# Editing a minibinder against an Alicyclobacillaceae response regulator

The target is a DNA-binding response regulator from Alicyclobacillaceae.

Target sequence: MRVLLVEDEPGLIEFLTLELELQGVAVDVAPDGESGLALAREHPYDLLLVDIMLPGMNGIELCQAVRMFSNVPLIMLTARGSVADRVDGLNAGADDYLVKPFAIEELWARMRALRRRHEASSTTFRFGETTVQMDLHRVVYRGQDVDLTAREYDLLVYLLRHVNQTCSRNDLLERVWGFHTPGDTNVVDVYIGYLRQKLDPERKYIKTVRGQGYRLEVHDESP

Starting binder sequence: PSAEERRYLRRYDEFVKLAEELAKKHGVKPSPARVEFMADLLGKGKLAPEGAYWFLLNIVPSASEEEQKEILRRLKEIAAIQ

All structures and outcomes here are computer predictions, and none is a measurement.

## A48S

The binder's loop residue A48 hydrogen-bonds to target E14 through its backbone. What happens when it becomes serine?

Predicted binding is improved, and this design becomes the template. S48 keeps the backbone bond and adds a side-chain hydrogen bond to the same glutamate, which probably steadies the loop. Elsewhere, binder R34 gains a salt bridge to target E105, and binder M38 meets target E19.

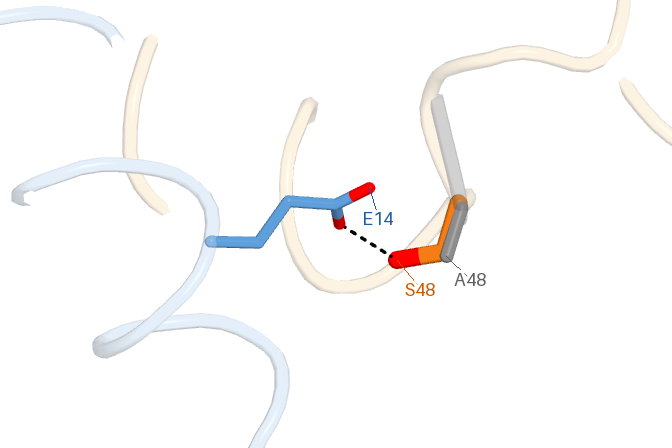
A48S beside target E14, with the old side chain gray, the new one orange and target residues blue, as in all the close-ups. These views use one predicted model apiece and draw its polar contacts as dashes; some don't hold up in repeat predictions, and the text doesn't count them.

## E50L and G51T

In the binder's third helix, E50 grazes target G11, while G51 brushes target G11, E14 and F15. How does a design with leucine at 50 and threonine at 51 fare?

It suffers a large predicted loss and has no reliable placement on the target. Threonine may crowd a close approach that glycine allows, but its effect cannot be separated from the leucine's.

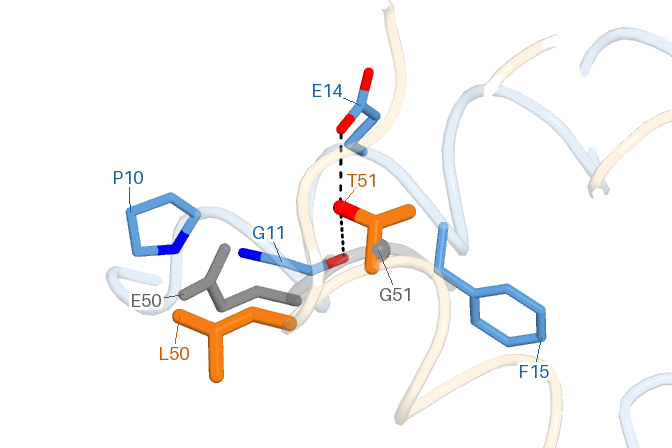
E50L and G51T with target P10, G11, E14 and F15.

## P1M

P1, the binder's first residue, has no lasting contact with the target. Does methionine there make a difference?

Predicted binding is essentially unchanged, and the template stays. M1 finds no steady partner either, as suits a chain end away from the interface.

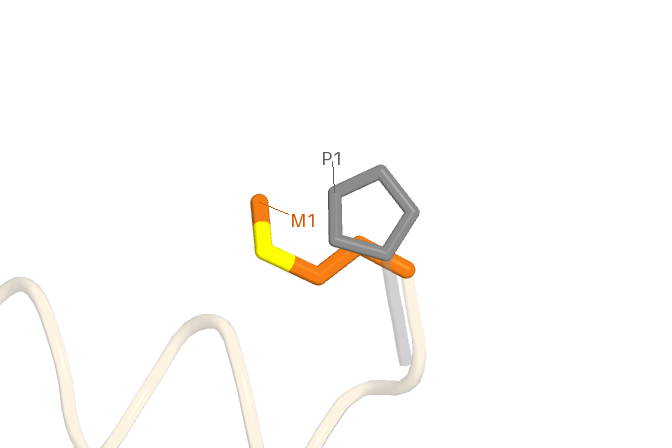
P1M, with no target residue near enough to draw.

## L18F

The binder's own L18, in its first helix, makes no consistent target contact. What does a larger, aromatic phenylalanine do?

Predicted affinity holds about level, so the edit is not kept. The ring also stays clear of the target, and the binder seems to accommodate it.

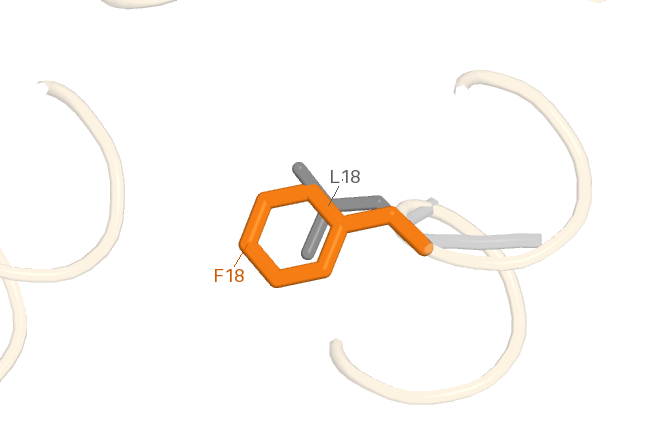
Binder edit L18F, with no target residue close enough to show.

## L47R

Binder L47 lies in a loop, resting against target E14. What follows from putting a positively charged arginine next to that acid?

Predicted affinity falls sharply, and the binder cannot be positioned with confidence. A nearby opposite charge does not guarantee a salt bridge. This position probably needs a nonpolar side chain to cover the carbon stem of the glutamate.

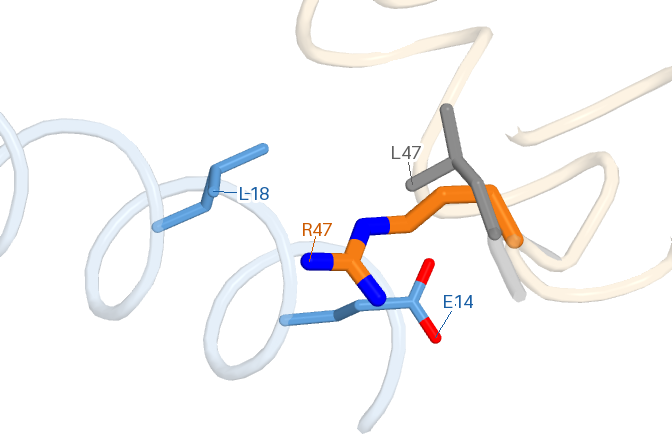
L47R with target E14 and L18.

## F55L

F55, in the binder's third helix, sits against target F15. Can leucine take its place?

The result is a large predicted loss, with no dependable bound arrangement. Leucine is hydrophobic too, but it is shorter and lacks a flat ring, so it likely fits the target's phenylalanine less well.

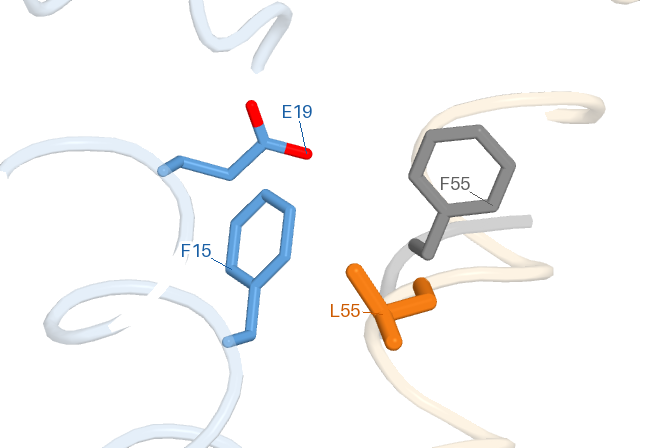
F55L with target F15 and E19.

## P61K

In the template, binder loop residue P61 touches target P101 and F102. What is the effect of lysine here?

Predicted binding is reduced. K61 makes no stable contact, and the binder also loses the contacts of its F37 with target L22 and its M38 with target E19. A flexible, charged side chain may settle poorly on this nonpolar target loop, letting the binder shift.

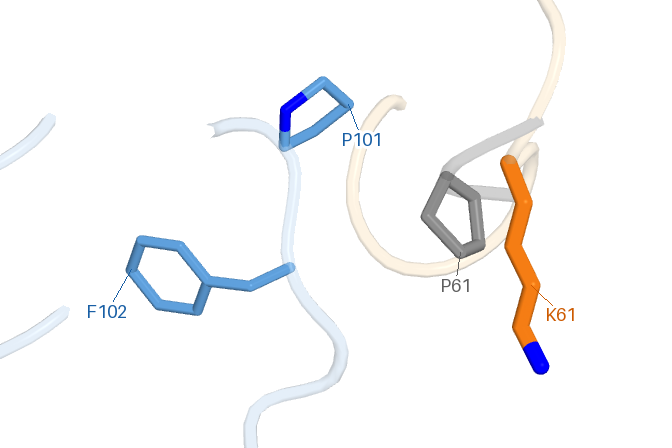
P61K with target P101 and F102.

## W54K

W54, in the binder's third helix, hydrogen-bonds to target E9 and nestles among target E9, G11, L12, F15, K100 and P101. How does lysine do in this pocket?

Predicted binding drops steeply, and the model offers no trustworthy complex. Lysine could in principle pair with target E9, but its thin chain probably leaves much of the pocket empty while bringing a charge close to target K100.

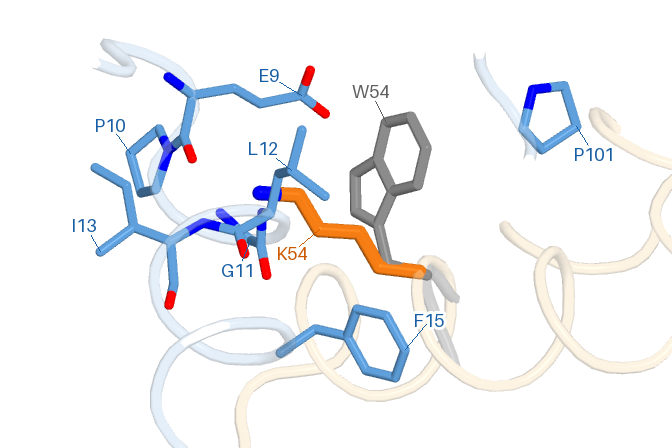
W54K, overlaid on the earlier design's pose, with target E9, P10, G11, L12, I13, F15 and P101.

## S48K

Binder S48 holds target E14 through both backbone and side-chain hydrogen bonds. What if it becomes lysine?

A large predicted loss follows, and the binding position becomes uncertain. Alanine and serine both fit here, which suggests that the loop needs a small residue to bring its backbone close to the glutamate.

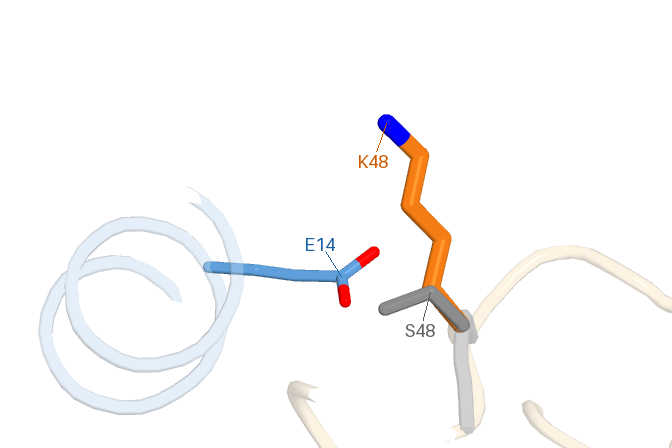
S48K beside target E14.

## W54R

Binder W54 spans the pocket between target F15 and P101 and bonds to target E9. Can arginine, with its flat, hydrogen-bonding tip, stand in?

Predicted affinity falls far below the template's, with no convincing docked structure. Arginine is planar at its end but charged, and likely cannot replace the broad nonpolar face of tryptophan.

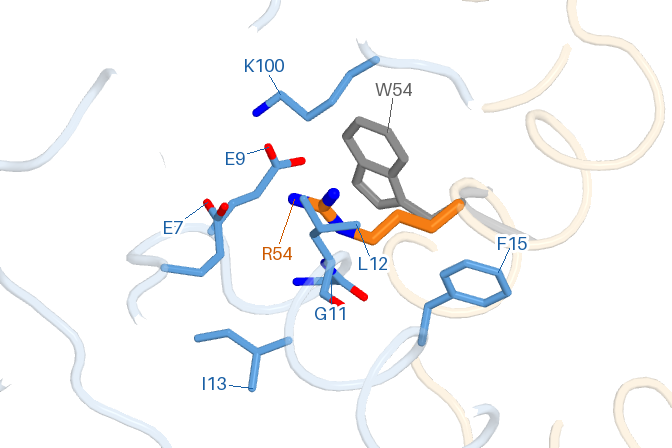
W54R, overlaid on the earlier design's pose, with target E7, E9, G11, L12, I13, F15 and K100.

## W54M

Many of binder W54's neighbors, including target L12, F15 and P101, are nonpolar. What does an uncharged, hydrophobic methionine do among them?

It too brings a large predicted loss and leaves the binder without a clear placement. Unwanted charge therefore cannot explain every loss at this position. Tryptophan's size, rigid shape and hydrogen bond to target E9 are the likelier requirements.

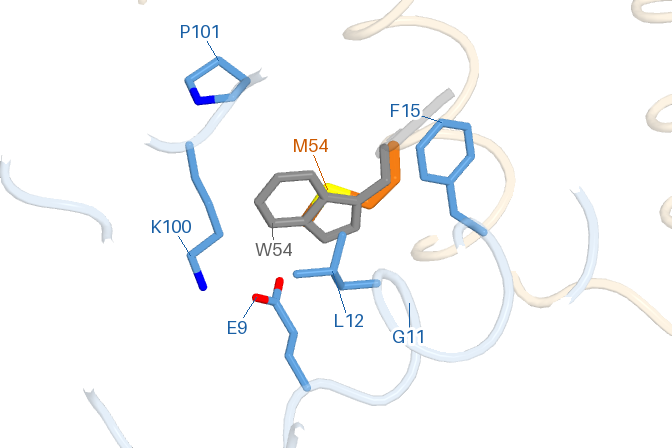
W54M with target E9, G11, L12, F15, K100 and P101.

## R34S

From the binder's second helix, R34 forms salt bridges with target E19 and E105. What happens with serine instead?

Predicted affinity falls, less steeply than with the edits at 54, though the bound arrangement is again uncertain. Serine is probably too short to reach either glutamate.

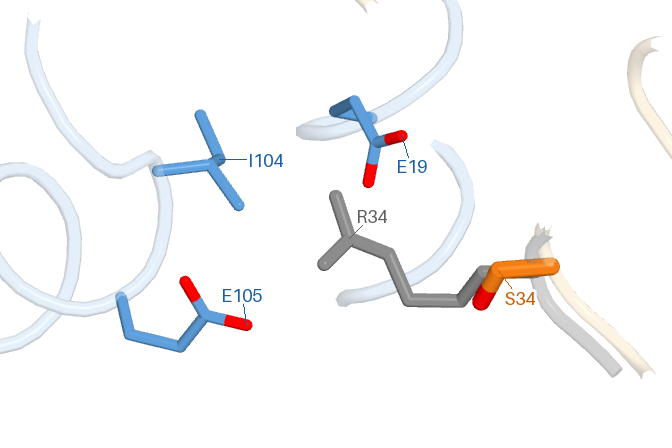
R34S with target E19, I104 and E105.

## W54S and F55M

Binder W54 fills the pocket by target E9, and both it and binder F55 touch target F15. How does the design respond to serine at 54 together with methionine at 55?

Predicted binding is greatly reduced, and no credible complex emerges. Both aromatic side chains are gone, which probably hollows out the center of the interface. The loss cannot be divided between the edits, although it agrees with the single replacements at both positions.

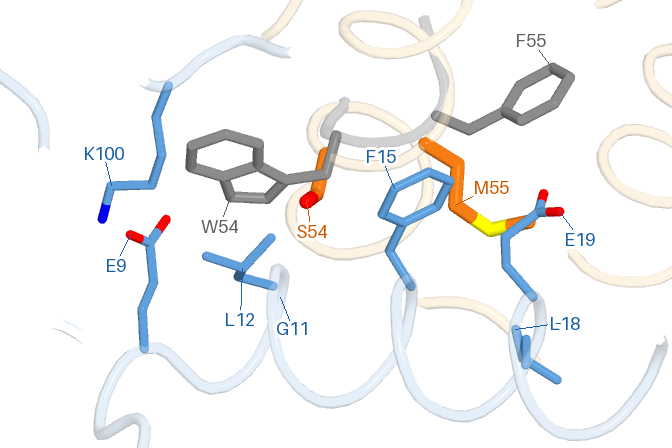
W54S and F55M, overlaid on the earlier design's pose, with target E9, G11, L12, F15, L18, E19 and K100.

## L57F

L57, in the binder's third helix, leans on target P101. What does phenylalanine make of this contact?

It gives a predicted loss, and the binder's placement is in doubt. Aromatic rings often stack well on proline, but this space may be too tight for one.

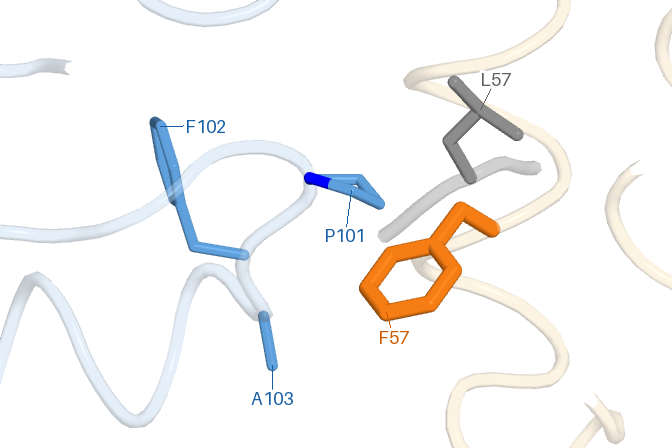
L57F with target P101, F102 and A103.

## F37Y

F37, in the binder's second helix, contacts target L22. Does adding a hydroxyl to make tyrosine matter?

Predicted binding stays much the same, and the template is retained. Y37 only skims target L18 and L22, and binder M38 loses touch with target E19. These contacts seem to contribute little.

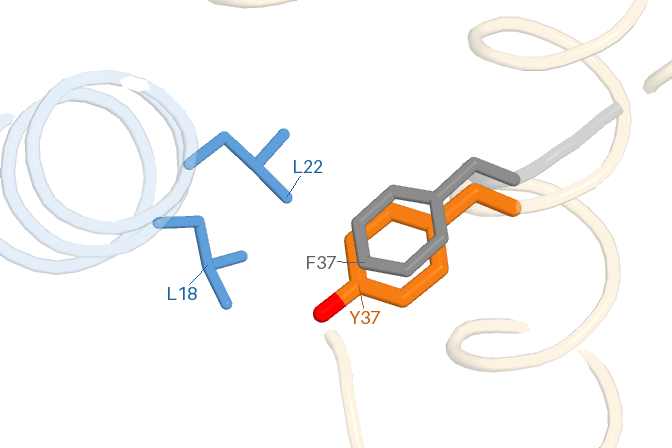
F37Y with target L18 and L22.

## F37R and P61Q

Binder F37 lies against target L22, and binder P61 against target P101 and F102. What comes of arginine at 37 combined with glutamine at 61?

The pair yields a predicted gain and becomes the new template. R37 still touches target L22, Q61 meets target A103, and the contact of binder M38 with target E19 is lost. Arginine may suit the acidic surface nearby, and neutral glutamine may sit on the target loop more easily than lysine does. Neither edit is tested alone, so the credit stays with the pair.

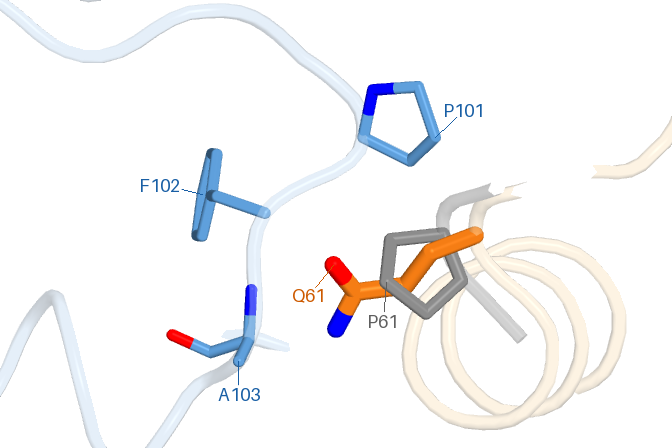
P61Q with target P101, F102 and A103.

## N58S

N58, in the binder's third helix, touches target F15, A103 and I104 and hydrogen-bonds to the backbone of target F102. What happens when it shrinks to serine?

Predicted affinity rises markedly, and this design takes over as the template. S58 keeps only the contact with target F15, while binder Q61 now reaches target P101 and F102 as well. The serine's own contacts do not explain the gain. Possibly asparagine crowds the target loop, and a smaller residue lets the surfaces settle together.

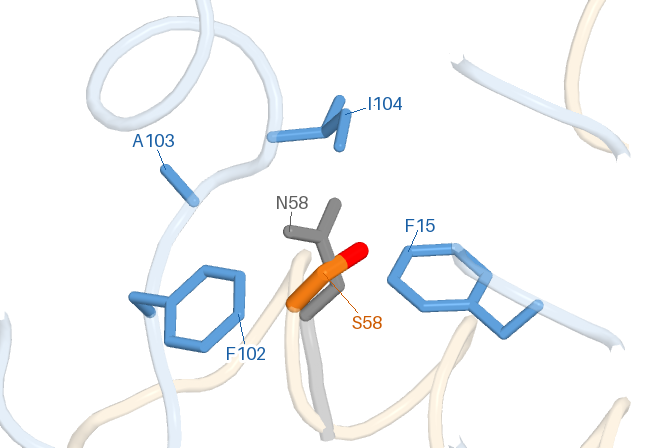
N58S with target F15, F102, A103 and I104.

## R34Y and L47F

Binder R34 pairs with target E19 and E105, and binder L47 covers target E14. How do tyrosine at 34 and phenylalanine at 47 compare?

Together they leave predicted binding about where it is, and neither is carried forward. Y34 lies against target E19 and hydrogen-bonds to it, while F47 touches target E14 and L18. Reach to the glutamate may matter more than charge at 34, although a gain from one edit could be masking a loss from the other.

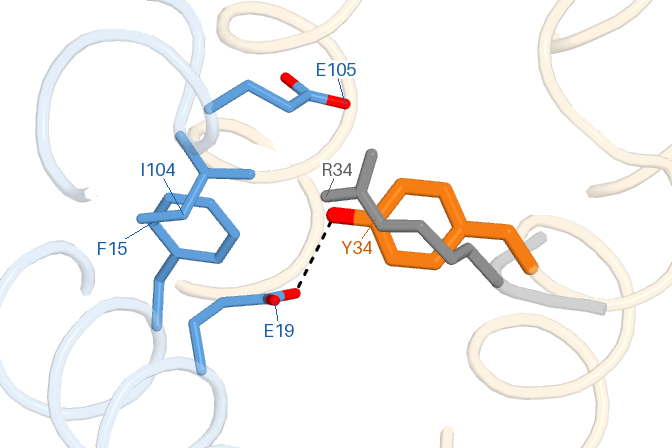
R34Y with target F15, E19, I104 and E105.

## The final design

The best design overall carries F37R, A48S, N58S and P61Q. Its predicted binding is greatly improved over the start, and its interface is modelled with confidence. In this final model, binder R37 forms a salt bridge with target E19, and binder M38 touches that glutamate too.

Final binder sequence: PSAEERRYLRRYDEFVKLAEELAKKHGVKPSPARVERMADLLGKGKLSPEGAYWFLLSIVQSASEEEQKEILRRLKEIAAIQ

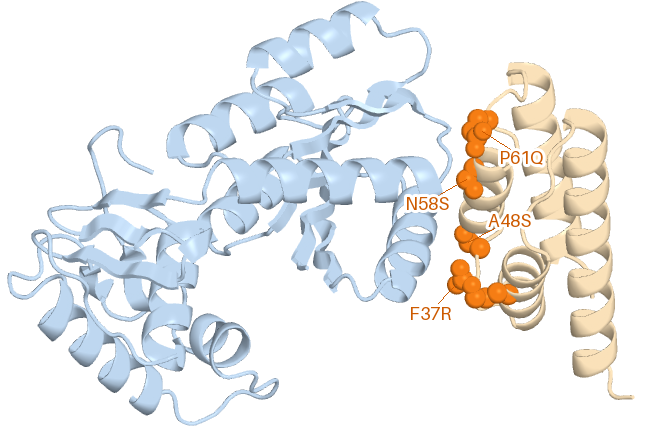
The whole final complex, with the target pale blue, the binder pale orange and side chains that differ from the start as orange spheres.

## What does this target want from a binder?

The predictions favor an aromatic center on the binder's third helix, with W54 filling the pocket between target E9, F15 and P101, and F55 against target F15. Beside them, they favor leucine over phenylalanine at 57 and a small serine at 58, even at the cost of a hydrogen bond.

Around target E14, the preference is for a nonpolar residue at binder position 47 and a small hydrogen-bond donor at 48. Binder L41 rests on target L18, though no edit tests it. The acidic patch of target E19 and E105 suits a long side chain with a polar tip at binder position 34, such as arginine. Binder R37 and Q61 are favored as a pair.

The predictions argue against replacing either central aromatic, shortening 34 to serine, or combining leucine at 50 with threonine at 51. They also disfavor adding positive charge simply because the target has acids nearby, as at 47, 48 and 54, and they disfavor lysine at 61. The edits away from the interface, at binder positions 1 and 18, make little predicted difference.